Substitutions in a minibinder against a blue copper domain protein

The surface covered by this binder was built mostly from loops, with aromatic side chains, methionines and prolines alongside a few polar groups. It belonged to a blue (type 1) copper domain-containing protein from candidate phyla bacteria, and the binder was a helical miniprotein of 64 residues. Every structure was a computer model, and every effect on binding was predicted from those models rather than measured.

Target sequence: MKRLLFLLALVSTVAAAEYSVDISDFVFDPVTLTIMEGDTVTWTNLDQVPHTATADDATWDSGTLNHGESWSHTFDASGTWDYHCTFHPMMTGTVVVEPQSGAENGSWGEIKGLFN

Starting binder sequence: SEELAVIEMMGIMRLVERSGATSDPKEIYEKAMERMKKSPYGKAFEEYAKNPKNVEEMMKDFFQ

Computed backbone of the complex, before any changes:
């Protein structure tokens, strides 16, 4: 009982990771980032000129990031988001969000069985 | 400012170069200049570029 609750807490903790994208030399680094549902991405502008991280479908937008400024976004749904800088449209990147379904289903099923 | 205008121009030249459309230095400069016309730094760069030595030095720094 207590050991299974500990495993659930560990699964939840691992599922909520944070990632960084640095904007330098007119590049999103990494240019393609793969994360899981529930993870957070932080963009930081290291260039002297302003940039944005703006989803091509307009569902999210950092707004203007001046030098040294950061913006974070949590991705709750699986999918692929291509994005760009609105000041420099050739500056492009991609976030790939994968589903978290397998591990959570197993842990939840085991917990339910213990209480029924 | 002139410094930010040169930074913007060289950054746009990097974007053109990375696109793979051309490796010719003259074409990289010309394509970047087309985009600089839409930039808020465009006029400041045009002033900088009136001196051909400025452009020559920038191109040397970019392609070294």
């Amino acid at each position: 009982m207590k050991r299974l609750l500990f495993l659930l807490a560990l699964v939840s903790t691992v599922a909520a990771a944070e990632y960084s994208v640095d904007i330098s030399d007119f590049v999103f680094d990494p240019v393609t980032l793969t994360i899981m549902e529930g993870d957070t991405v932080t963009w930081t502008n290291l260039d002297q000129v302003p940039h944005t991280a703006t989803a091509d479908d307009a569902t999210w937008d950092s707004g203007t990031l001046n030098h040294g400024e950061s913006w974070s976004h949590t991705f709750d749904a699986s999918g692929t988001w291509d994005y760009h800088c609105t000041f420099h449209p050739m500056m492009t990147g991609t976030v790939v969000v994968e589903p978290q379904s397998g591990a959570e289903n197993g842990s939840w099923g085991e917990i339910k069985g213990l209480f029924n | 400012s002139e410094e930010l205008a040169v930074i913007e121009m060289m950054g746009i030249m990097r974007l053109v170069e990375r696109s793979g459309a051309t490796s010719d230095p003259k074409e990289i400069y010309e394509k970047a200049m087309e985009r600089m016309k839409k930039s808020p730094y465009g006029k400041a760069f045009e002033e900088y570029a009136k001196n051909p030595k400025n452009v020559e030095e920038m191109m040397k720094d970019f392609f070294q």

In the starting model, the binder's first helix ran past target residues Q48, H88, F26, M90 and D25. Its second helix reached target M90, and the following loop met target V49. Each variant was made from, and compared with, the best design so far, called the current lead.

1. E8Y replaced a glutamate in the binder's first helix that lay against target H88 and hydrogen-bonded to it. Predicted affinity was far lower than for the starting design. No reliable bound arrangement emerged, so new contacts could not be read. A bulky phenol probably could not reproduce the carboxylate's pairing with histidine.

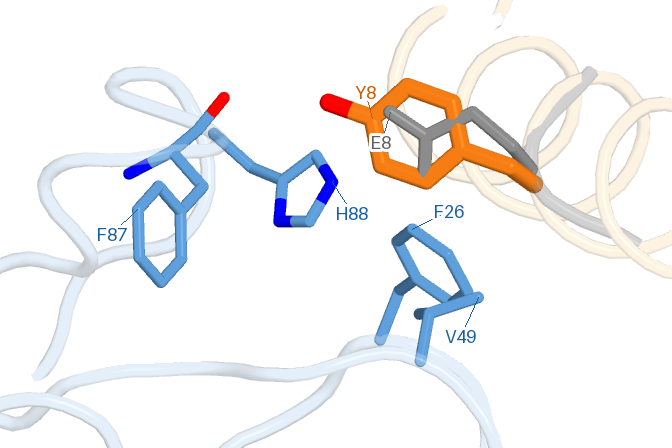
E8Y is overlaid on the earlier pose near target F26, V49, F87 and H88, with the old side chain gray, the new one orange and target residues blue. In every panel, a dashed line is a polar contact in that particular model; a bond that most other predictions lack is treated as absent in the text.

2. L15M/P40A changed a first-helix leucine that touched target F26, M90 and M91, and a loop proline with no consistent target contact. With this pair, the binder was predicted to bind more tightly, and it became the current lead. M15 kept the leucine's partners and added target H88, while A40 made no lasting contact. Flexible methionine may have fitted this largely nonpolar patch better, although the pair alone could not show which substitution helped.

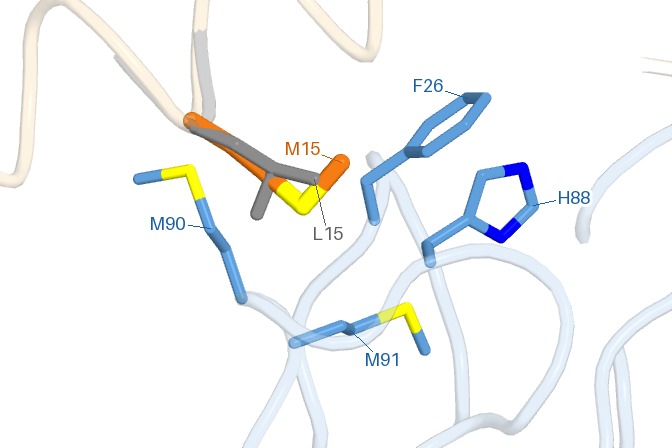
L15M is shown with target F26, H88, M90 and M91.

3. L4Y/M15E altered binder L4, which rested on target Q48, and binder M15, which contacted target F26, H88, M90 and M91. The computed verdict was a severely impaired binder. The complex could not be modelled with confidence. Burying a charge among nonpolar side chains is usually costly, but the tyrosine could also have been responsible.

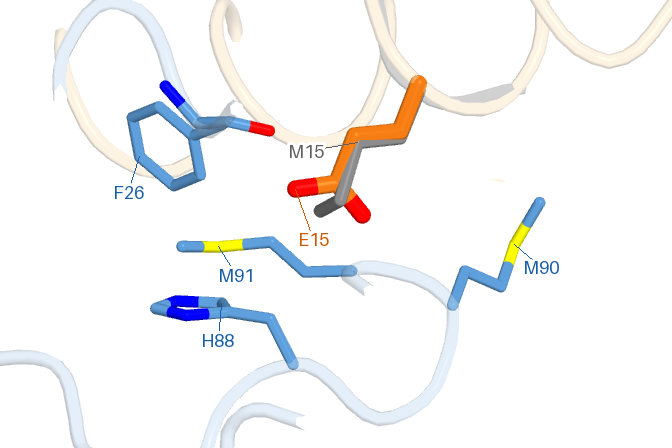
M15E is overlaid on the earlier pose beside target F26, H88, M90 and M91.

4. R18Y removed a first-helix arginine that hydrogen-bonded to the backbone of target F26. In short, the prediction was much worse binding. The model found no convincing placement for the binder. Arginine offers hydrogen-bond donors at the end of a long, flexible chain, which a rigid tyrosine probably could not imitate.

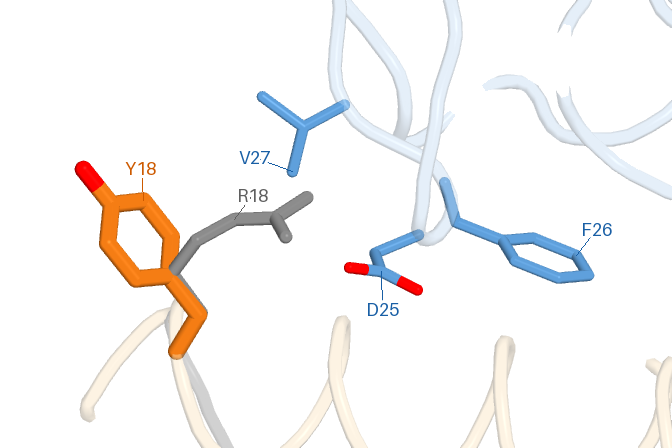
R18Y is superimposed on the earlier pose near target D25, F26 and V27.

5. R14I put a branched hydrophobic residue in place of a first-helix arginine that only grazed target D25. For predicted binding, this was a large step backward from the current lead. No dependable pose resulted. So slight a contact did not explain the loss, though attraction between arginine and aspartate can act without close packing.

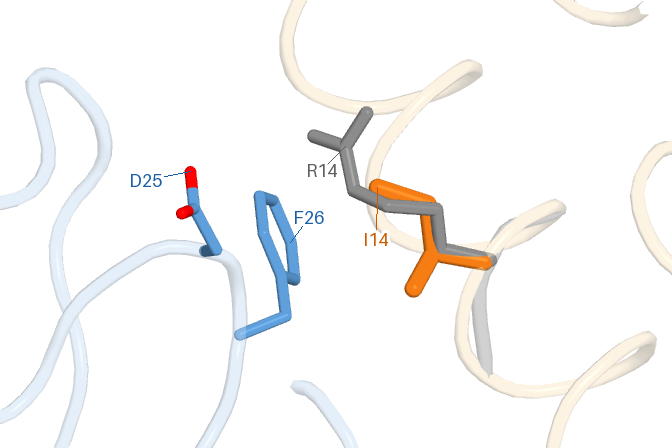
R14I is overlaid on the earlier pose with target D25 and F26.

6. R14M gave the same position, at the edge of target D25, an unbranched, uncharged side chain. This variant's predicted affinity was far below the current lead's, and its position on the target was uncertain. Methionine suits a helix and has much of arginine's reach, so the two results together pointed to the missing positive charge more than to shape.

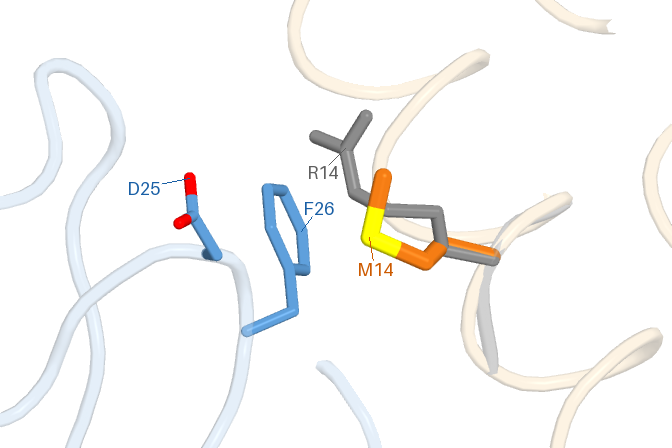
R14M is placed on the earlier pose next to target D25 and F26.

7. L4F introduced an aromatic ring where the binder's leucine lay against target Q48. With L4F, the binder appeared in the prediction to bind far less tightly. No trustworthy complex was obtained. The ring may have been too broad or rigid for this spot, which also cast suspicion on the tyrosine in L4Y/M15E.

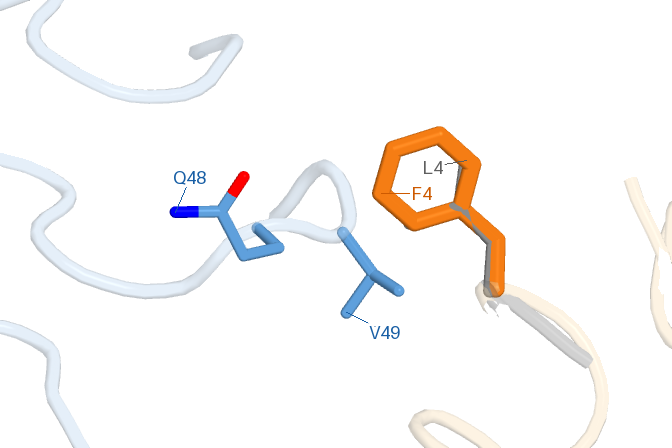
L4F is overlaid on the earlier pose near target Q48 and V49.

8. M15V shortened the binder side chain that reached target F26, H88, M90 and M91. The verdict from the model was a greatly weakened binder, with no well-defined pose. Valine is hydrophobic but short and less suited to helices, so nonpolar character alone was apparently not enough here.

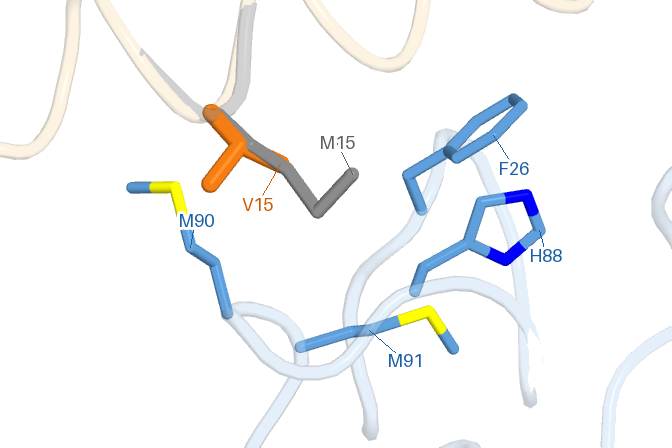
M15V is superimposed on the earlier pose among target F26, H88, M90 and M91.

9. L4A trimmed the leucine next to target Q48 to a methyl group. Put briefly, much poorer binding was expected. The binder could not be placed reliably. Since smaller and larger residues both fared badly, leucine's size and shape seemed to matter, perhaps for the binder's own packing as well as for the interface.

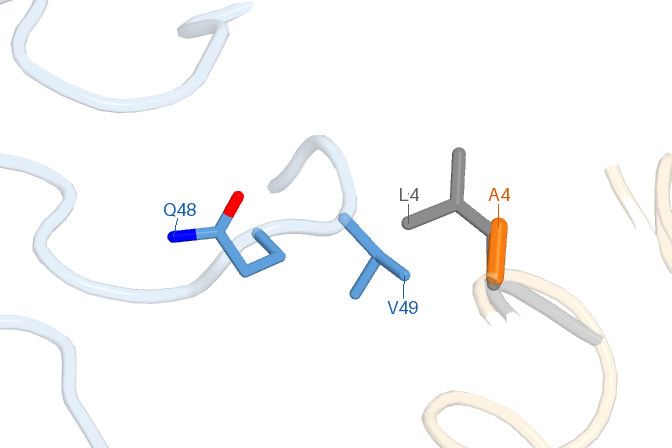
L4A is overlaid on the earlier pose beside target Q48 and V49.

10. I12L moved the branch point of a first-helix side chain that lightly brushed target F26 and H88. In terms of predicted binding, it was a step down from the current lead. L12 skimmed only H88, and binder R18 lost its hydrogen bond to the target F26 backbone. The change in shape may have nudged the helix enough to disturb that bond.

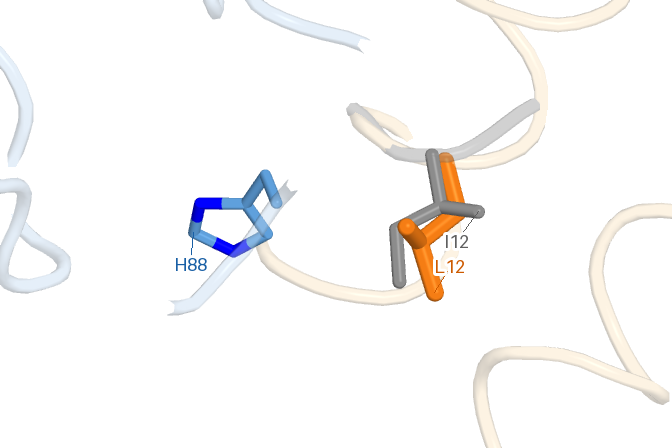
I12L is shown with target H88.

11. R18V exchanged the arginine bonded to the target F26 backbone for a small hydrophobic residue. Computed affinity was much lower than the current lead's, and no credible bound structure emerged. Valine's side chain cannot donate a hydrogen bond, which, together with R18Y, suggested a need for arginine's long polar reach.

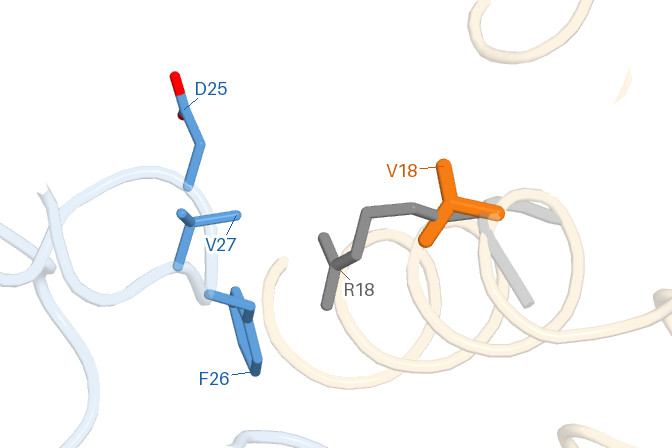
R18V is placed on the earlier pose near target D25, F26 and V27.

12. S39G removed the side chain of a binder loop serine that had no persistent target contact. With S39G, the binder was predicted to bind far more tightly, and this became the current lead. G39 itself only brushed target F87. However, binder I12 now packed against target H88, K38 against P89 and A40 against P50, while binder I7 left target Q48. Glycine permits backbone angles that other residues disfavor, and probably let the loop settle closer to the target.

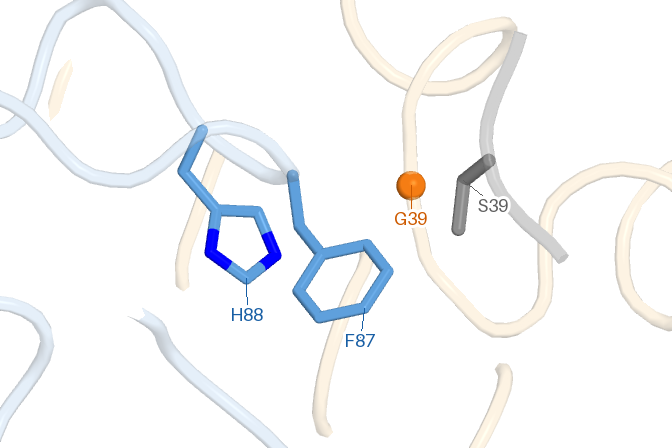
S39G is shown with target F87 and H88.

13. R18S/R35K changed binder R18, now hydrogen-bonded to the backbone of target D25, and binder R35, which lay against target M90 from the second helix. The predicted verdict was a badly impaired binder. Its binding mode was left unresolved. Losing R18 was the likelier cause, given the earlier substitutions there, but the lysine's effect was not isolated.

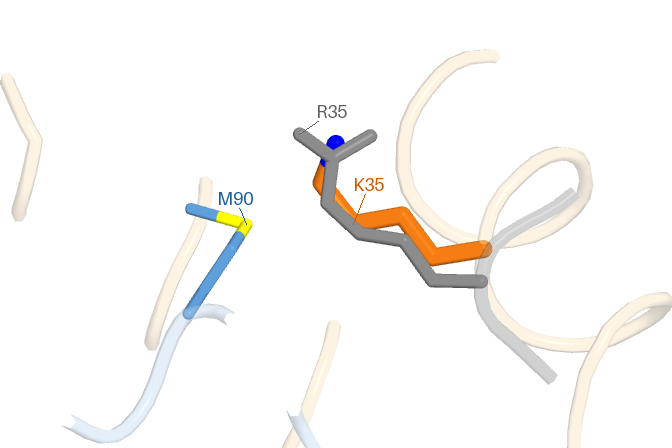
R35K is shown near target M90.

14. R35E reversed the charge of the second-helix residue resting on target M90. The short version was that better binding was predicted, and the variant became the current lead. E35 still packed against M90, so the contacts did not explain the gain. One possibility was a more favorable charge balance among the binder's nearby lysines.

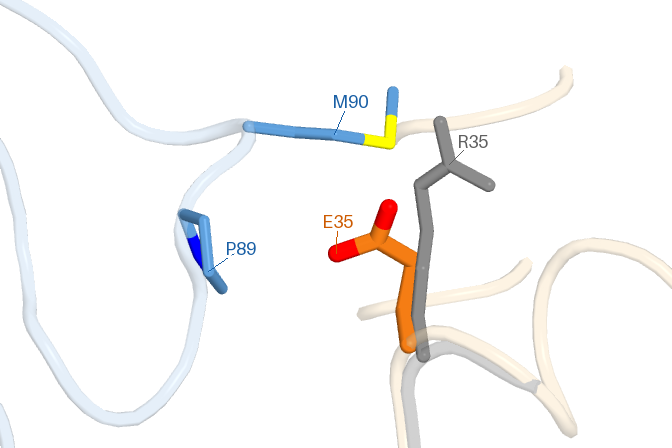
R35E is shown with target P89 and M90.

15. M15L restored the original leucine where methionine touched target F26, H88, M90 and M91. Predicted binding took a step backward from the current lead. L15 kept the other partners but lost H88, and binder E35, K38 and A40 lost their packing against target M90, P89 and P50, respectively. This single reversal supported a benefit from methionine itself, perhaps because it let the second helix and loop sit closer.

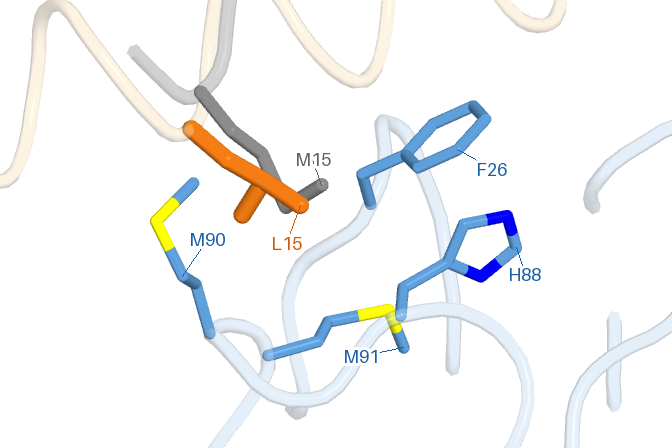
M15L is shown among target F26, H88, M90 and M91.

16. A40V enlarged the binder loop residue that touched target P50 and F87. Predicted affinity was similar to that of the current lead, which was retained. V40 kept the same partners, while target V49 gained a contact with binder E8 and lost one with binder Y41. The site seemed to accept the extra bulk without rewarding it.

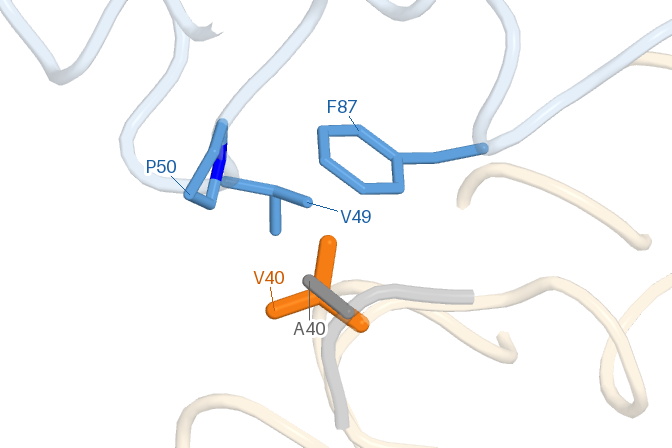
A40V is shown with target V49, P50 and F87.

17. K38L replaced a second-helix lysine that lay against target P89. With K38L, the modelled binder appeared to bind more tightly, and the substitution was kept. L38 stayed on P89, while binder E35 gained packing against target H88 and P89 and a hydrogen bond to the M90 backbone. Leucine probably suited the nonpolar proline ring better and helped seat the neighboring glutamate.

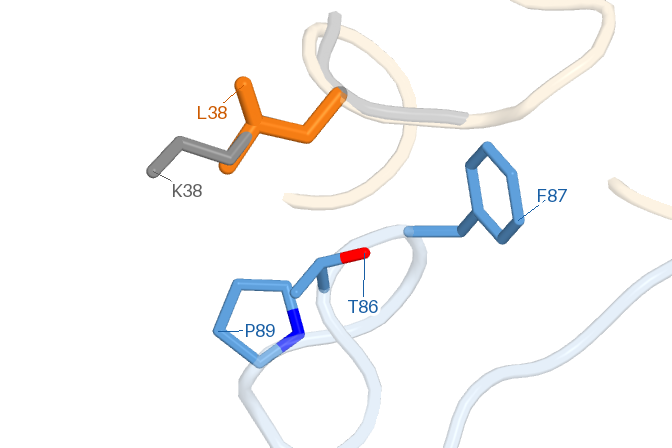
K38L is shown with target T86, F87 and P89.

The best design overall carried L15M/R35E/K38L/S39G/P40A. It was predicted to bind far better than the starting design, and its interface was modelled with confidence.

Final binder sequence: SEELAVIEMMGIMRMVERSGATSDPKEIYEKAMEEMKLGAYGKAFEEYAKNPKNVEEMMKDFFQ

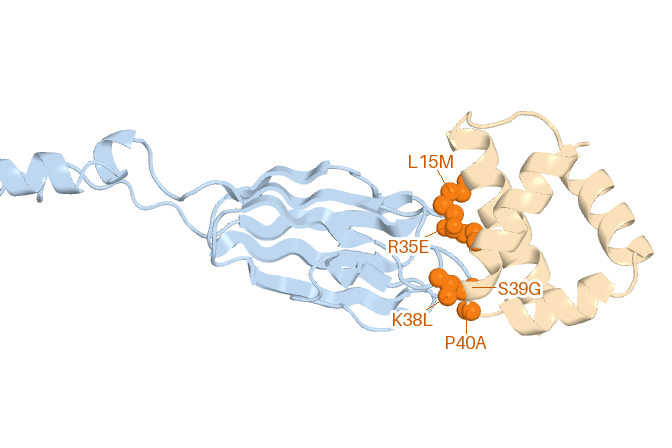
The final complex is shown with the target pale blue, the binder pale orange and the side chains that differ from the start as orange spheres.

For this target, the predictions favored a nonpolar center bordered by specific polar contacts. At the center, target F26, H88, M90 and M91 were covered by binder I12, M15 and V16. Methionine was preferred to leucine or valine at position 15, and isoleucine to leucine at 12. At the border, binder E8 hydrogen-bonded to target H88. Binder R14 and R18 both formed salt bridges with target D25 in the final model, and R18 also bonded to the backbone of D25 and F26.

The second helix and loop did best with glutamate at 35 near the target M90 backbone, leucine at 38 against target P89, and glycine at 39. Alanine or valine served at 40, against target P50 and F87, while binder Y41 covered target V49 and P50. The predictions argued against giving up either R14 or R18, putting tyrosine at position 8, or exchanging L4 for a smaller or aromatic residue, even though L4 was not among the final contacts.